Target, a NifU-like protein from unclassified Verrucomicrobiota (possibly a single domain of it): MELDELYQDLILDHFKHPRHRQELSDGEVLVDEENPTCGDHIRLTARVENGRIQDVRYDGKGCAISTASASMMAERLIGMPVAEARKLIGEFIGLIRGEKESAPADFGDLAALEGVKQYPMRVKCATMAWHAAEKALGKLGV

Starting nanobody: DVQLQESGGGLVQAGGSLRLSCAASGSKLSDITTGWWRQAPGKEREFVARINLLGAIELADSVKGRFTISIDSAENTLALQMNRLKPEDTAVYYCFAKFDTKYWGQGTQVTVSS

Computed backbone of the complex, before any changes:
Amino acid sequence: MELDELYQDLILDHFKHPRHRQELSDGEVLVDEENPTCGDHIRLTARVENGRIQDVRYDGKGCAISTASASMMAERLIGMPVAEARKLIGEFIGLIRGEKESAPADFGDLAALEGVKQYPMRVKCATMAWHAAEKALGKLGV
Amino acid sequence: DVQLQESGGGLVQAGGSLRLSCAASGSKLSDITTGWWRQAPGKEREFVARINLLGAIELADSVKGRFTISIDSAENTLALQMNRLKPEDTAVYYCFAKFDTKYWGQGTQVTVSS
């Protein structure tokens, strides 16, 4: 299997089987983000305990790229220390905006989205969920 | 389930043009990998063109500069514009999509006479 085909299959898997896309948690911090270019949107709740992200849930409407990005975001951030999560969020957004030359070695499945940086109309699709996560951490005061 | 239906095939003289269309249901073509393959009599099916889910286009070397592939998102249709047709382009052309599995249309015949 060629690398490009593998990355396309990873994106399609996360689009068809989004991880942690489920009913939002009542009483937790809620963030609502929208991509005005295509009308995609995400609602996200998060919980932090003892400096670690314990839960991330989201719903909304998305294309394949925004849905896969949200799925990968939630899967990666749950269990992560907040400081590490903030660093990863910044690194990912920077990669998709073309501010970095290549994905770091520890990006795993996230590397499948690197190619989005070559398609400016898709950049906001890929970053929307990560901006929502960033805002949620800000609202939690962490 | 994705369903695909080709149209636009026919008989055309060498040097002519033809436009194939593929109507899709069950998924948005812009969210999946989609394209065209063709099969001439007695030969194996061969790749012609595709658009991946990022929008990247790949064309077979034998059709570069002559064929153009595009998606109409509003109509959810895939098109193949075929210019400067040659007798060796004669084949059944299949619309193709990859989502959870591979989906194929029934095919449309293109015949290029010399």

The site is largely helical, comprising target Glu5, Gln8, Asp9, Ile11, Leu12, Phe15 and Lys16, with Ala64, Ile65, and several residues between Ala112 and Arg122. In the starting binder, Asp31 of CDR1 lies against target Phe15 and Ala64. In CDR2, Asn52 and Leu53 meet target Gln8, and Leu54 touches target Ile65, Gly115 and Tyr119. In CDR3, Lys98 pairs with target Glu5 and Asp9, while Phe99 and Asp100 rest on target Lys16.

Numbering is sequential along each chain, not by an antibody scheme. All structures and binding effects are computed, and none has been tested experimentally. Each step makes replacements in the reference, the best binder so far, and is compared with it.

Step 1, D31S/N52G, comes out far behind in the prediction. The variant has no reliable pose, so its contacts are unknown. In the reference, binder Asp31 hydrogen-bonds to the backbone of target Ala64, and binder Asn52 leans on target Gln8. Serine may be too short for that bond, and glycine leaves no side chain for packing.

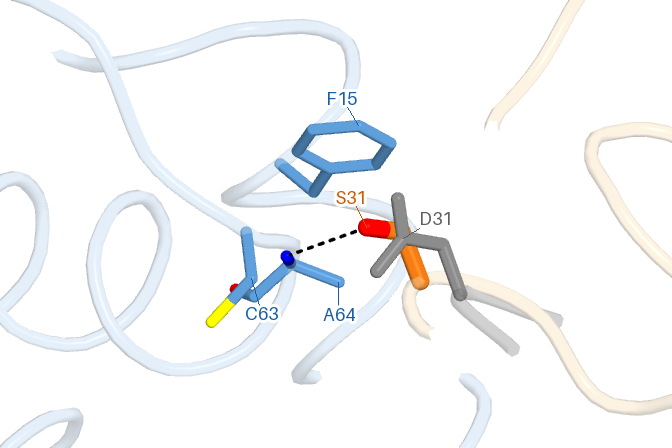
D31S beside target Phe15, Cys63 and Ala64, with the old side chain in gray, the new one in orange and target residues in blue. Throughout, dashed lines are the polar contacts of just the one model drawn; the text goes by what most predictions agree on, which may be fewer bonds.

With I32A/L54F in step 2, the modelled interaction gets much stronger. Binder position 32 only grazes target Leu12, before and after. Binder Phe54 keeps leucine's contacts with target Ile65, Gly115 and Tyr119 and adds Ile11 and Val116, while binder Thr33 now meets target Gln8. The larger ring plausibly fills this nonpolar patch better, although the replacements are not tested separately. Both enter the reference.

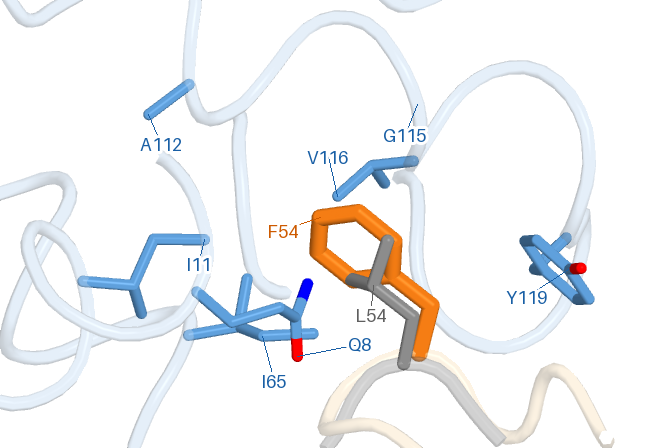
L54F among target Ile11, Ile65, Gly115, Val116 and Tyr119.

Step 3 introduces S27T/L53F/F54L and falls far behind in the prediction, with no dependable pose. Binder Ser27 in CDR1 is peripheral, just brushing target Lys16. Binder Leu53 is central: it packs against target Gln8, Ile11 and Leu12, and its backbone hydrogen-bonds to target Gln8 and Arg122. A ring there might crowd the helix, while leucine at binder 54 would cover less surface.

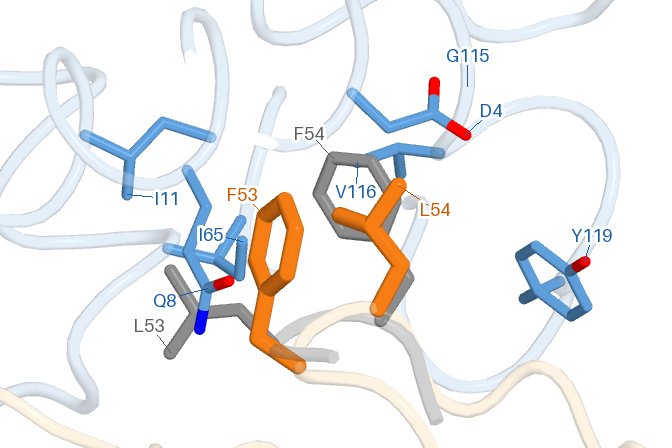
L53F/F54L with target Gln8, Ile11, Ile65 and Tyr119.

For L53M/A56K/F99L, step 4, the modelled interaction is much weaker. Binder Met53 retains leucine's packing but loses the backbone bond to target Gln8, as binder Thr33 loses its contact with that residue. In CDR2, binder Lys56 trades alanine's contact with target Tyr119 for a salt bridge to target Asp4. Binder Leu99 gives up phenylalanine's contact with target Lys16. The new charge pair apparently cannot offset these losses.

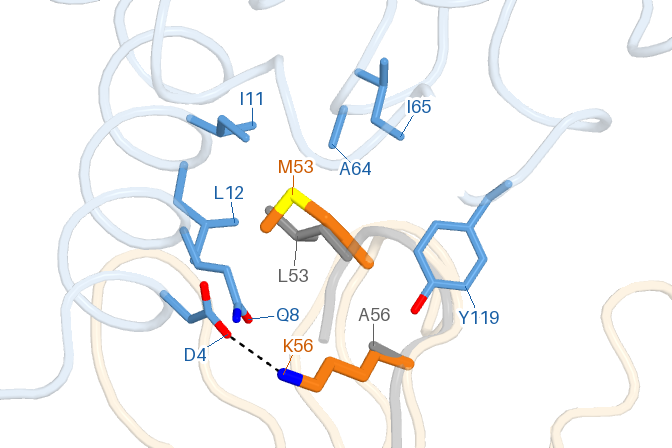
L53M/A56K near target Asp4, Gln8, Leu12 and Tyr119.

In step 5, L53Q/G55D comes out well behind in the prediction, and its placement is uncertain. Glutamine would put a polar amide against target Ile11 and Leu12. Binder Gly55 only skims target Tyr119, but aspartate could restrict a CDR2 turn that relies on glycine's flexibility.

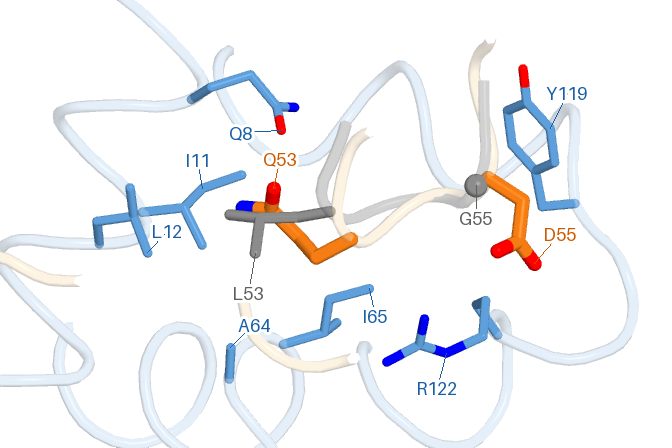
L53Q/G55D laid onto the earlier design's pose, near target Ile11, Leu12 and Tyr119.

Step 6, F99W/D100Q, leaves the modelled interaction essentially unchanged. Binder Trp99 rests on target Lys16 as phenylalanine does. Binder Gln100 exchanges packing on that lysine for hydrogen bonds to target Asp13 and His17, and binder Glu58 picks up target Met1. Such contacts may gain little if water satisfies the same groups equally well. The reference is retained.

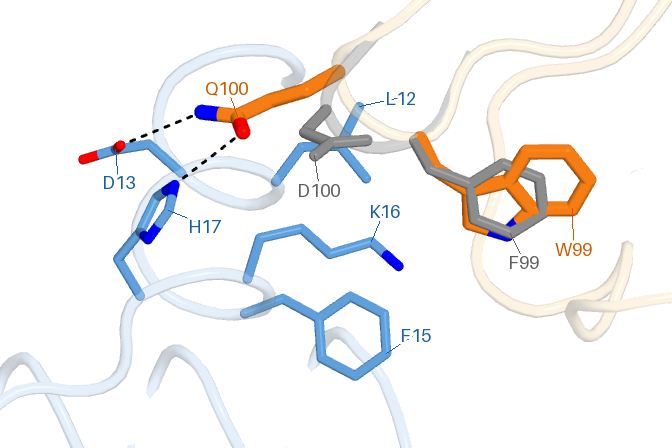
F99W/D100Q beside target Asp13, Lys16 and His17.

The modelled interaction weakens sharply with N52I/F99K in step 7, and no pose can be trusted. Isoleucine puts a branched, nonpolar group where binder Asn52 meets polar target Gln8. Lysine at binder 99 would bring a like charge close to target Lys16. Either could be responsible.

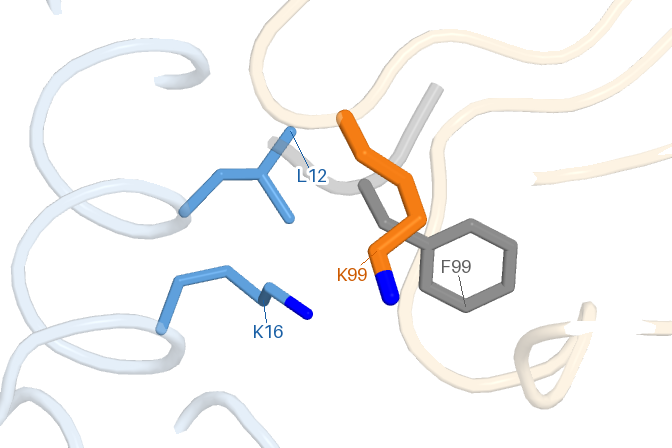
F99K near target Leu12 and Lys16.

D31W/L53H/F54N, step 8, lands far behind in the prediction and has no settled pose. Tryptophan replaces the small binder Asp31, which fits against target Phe15, Cys63 and Ala64. Histidine and asparagine make the binder's two hydrophobic CDR2 contacts polar, probably a poor match for target Ile11, Leu12 and Ile65.

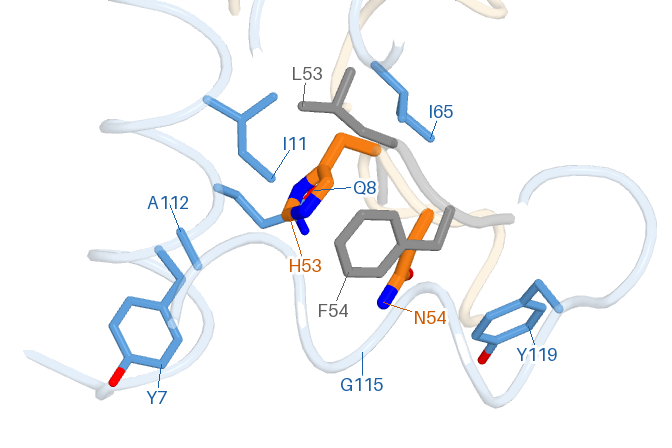
L53H/F54N laid onto the earlier design's pose, near target Gln8, Ile11, Ile65 and Tyr119.

Step 9 applies L53F/F54L, and the modelled interaction becomes far weaker, again without a credible pose. The loss in step 3 therefore does not require S27T. Since the swap preserves the binder's composition, the position of the ring appears to matter more than overall hydrophobicity.

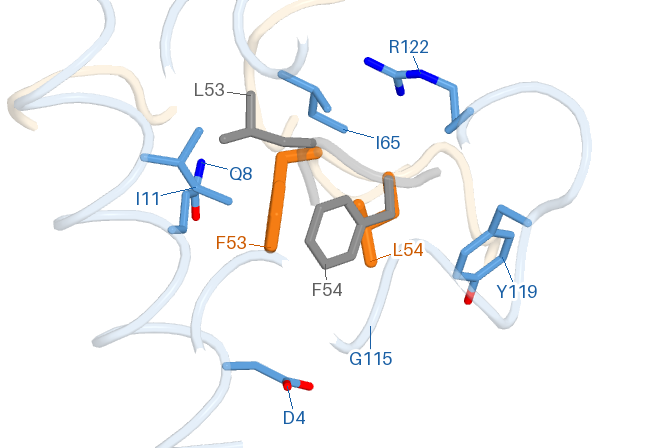
L53F/F54L with target Gln8, Ile11, Tyr119 and Arg122.

In step 10, T33I/F99I comes out ahead in the prediction. Binder Ile33 in CDR1 keeps threonine's contact with target Gln8 and also reaches target Leu12, suggesting that an all-hydrocarbon side chain suits this helix face. Binder Ile99 still rests on target Lys16, although binder Asp100 no longer does. The pair is carried forward.

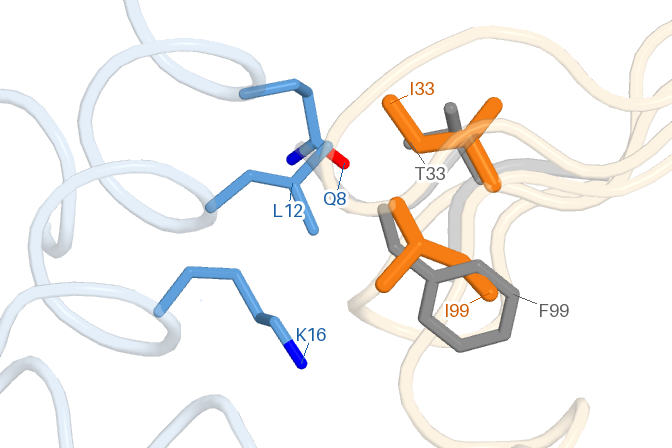
T33I/F99I against target Gln8, Leu12 and Lys16.

Step 11, I33T/F54Y, weakens the modelled interaction. Binder Thr33 only grazes target Gln8 and Leu12, where isoleucine packs. Binder Tyr54 gains a hydrogen bond to the backbone of target Ala112 but loses target Ile65. The added bond seems not to repay the lost packing, though tyrosine's own effect is unresolved.

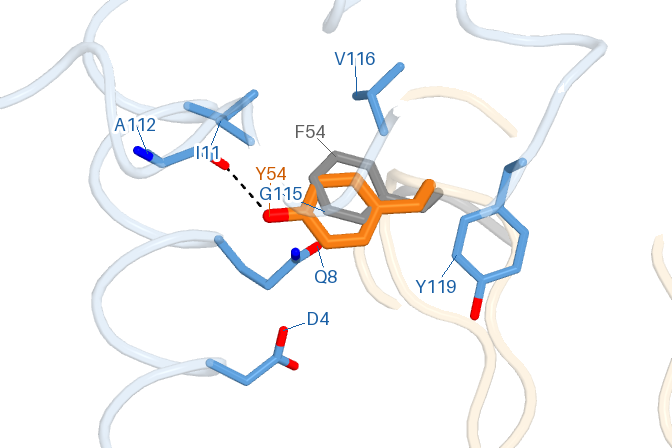
F54Y among target Ile11, Ala112, Val116 and Tyr119.

The prediction puts N52H/K98I, step 12, far behind. Binder His52 keeps asparagine's packing on target Gln8 and adds a hydrogen bond to it. Binder Ile98, however, forfeits lysine's salt bridge with target Asp9 and scarcely reaches target Leu12. Leaving that carboxylate unpaired is the likelier cause.

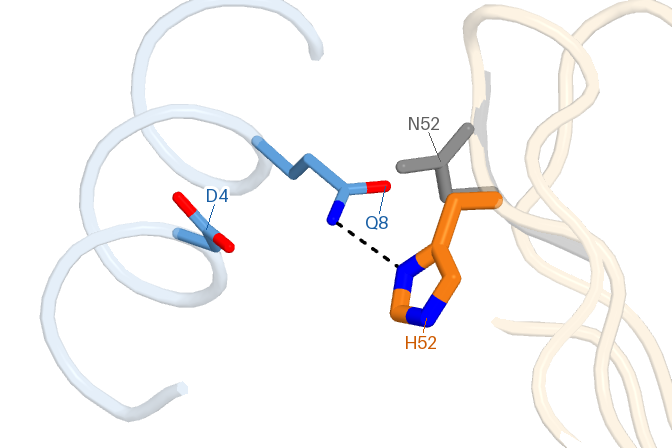
N52H near target Asp4 and Gln8.

With A56G/E58K/T101R in step 13, the modelled interaction gets stronger. Binder Gly56 largely gives up alanine's contact with target Tyr119. At binder 58 in CDR2, glutamate has no steady partner, whereas lysine forms a salt bridge with target Glu2. Binder 101 in CDR3 has no lasting contact either way, and binder Asp100 regains target Lys16. Added positive charge plausibly complements the target's acidic N-terminal region. All three replacements join the reference.

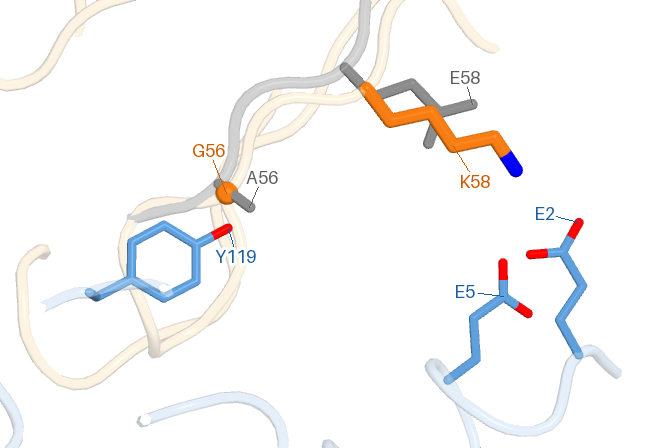
A56G/E58K with target Glu2, Glu5 and Tyr119.

Step 14, N52W/K98G, finishes far behind in the prediction, with no reliable placement. Tryptophan may be too bulky for binder Asn52's spot beside target Gln8. Glycine at binder 98, like isoleucine earlier, cannot pair with target Asp9.

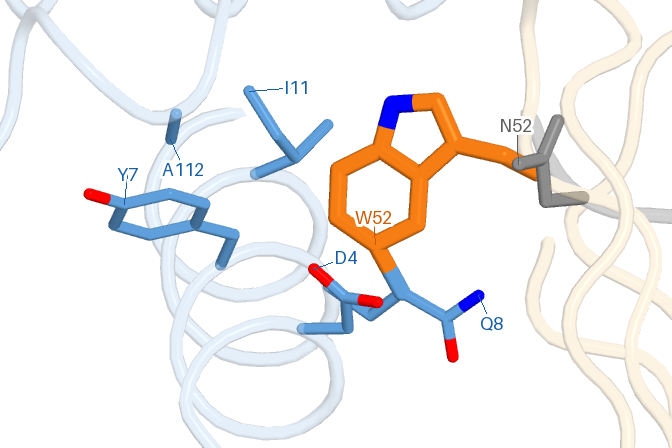
N52W near target Tyr7, Gln8 and Ile11.

D31E/I33T/I99V in step 15 makes the modelled interaction much weaker. Binder Glu31 keeps target Phe15 but loses Cys63 and Ala64, including the backbone hydrogen bond, suggesting that length matters even when charge is preserved. Binder Thr33 again barely reaches target Gln8 and Leu12. Binder Val99 stays on target Lys16, while binder Asp100 leaves it. A new salt bridge from binder Arg50 to target Asp4 does not compensate.

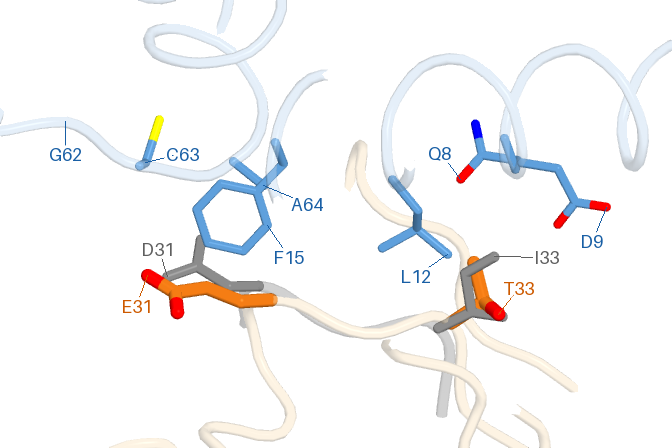
D31E/I33T with target Gln8, Leu12, Phe15, Cys63 and Ala64.

In step 16, I33K/D100T comes out behind in the prediction. Binder Lys33 still packs against target Gln8 and Leu12 and adds salt bridges to target Glu5 and Asp9. Binder Thr100 touches target Lys16 as aspartate does. These contacts do not explain the decline, though the cost of partly burying lysine or of removing a negative charge near target Lys16 might.

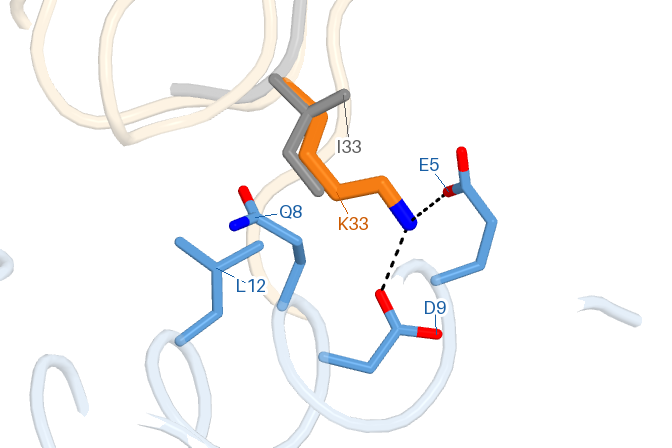
I33K beside target Glu5, Gln8, Asp9 and Leu12.

The best design is that of step 13, carrying I32A/T33I/L54F/A56G/E58K/F99I/T101R. It comes out far ahead of the starting binder in the prediction, with a confidently modelled interface.

Final nanobody: DVQLQESGGGLVQAGGSLRLSCAASGSKLSDAITGWWRQAPGKEREFVARINLFGGIKLADSVKGRFTISIDSAENTLALQMNRLKPEDTAVYYCFAKIDRKYWGQGTQVTVSS

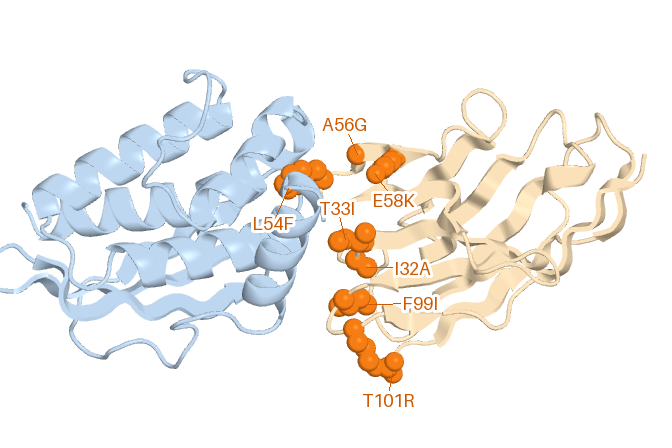
The final complex, with the target in pale blue, the binder in pale orange and side chains that differ from the start as orange spheres.

For this target, the predictions favor a closely fitted hydrophobic center: binder Leu53 against target Gln8, Ile11 and Leu12, binder Phe54 in the patch from target Ile11 and Ile65 to Tyr119, and binder Ile33 on target Gln8 and Leu12. Around it they favor short polar side chains, with binder Asp31 at the backbone of target Ala64 and binder Asn52 beside target Gln8. Binder Lys98 and Lys58 supply positive partners for target Asp9 and Glu2, and binder 99 accepts isoleucine or an aromatic ring against target Lys16.

Because replacements come in groups, these individual preferences are inferred. The predictions argue against swapping binder residues 53 and 54 or making them polar, resizing Asp31 or Asn52, removing the charge at 98, or placing lysine at 99. They also discourage trading central packing for an extra hydrogen bond or salt bridge.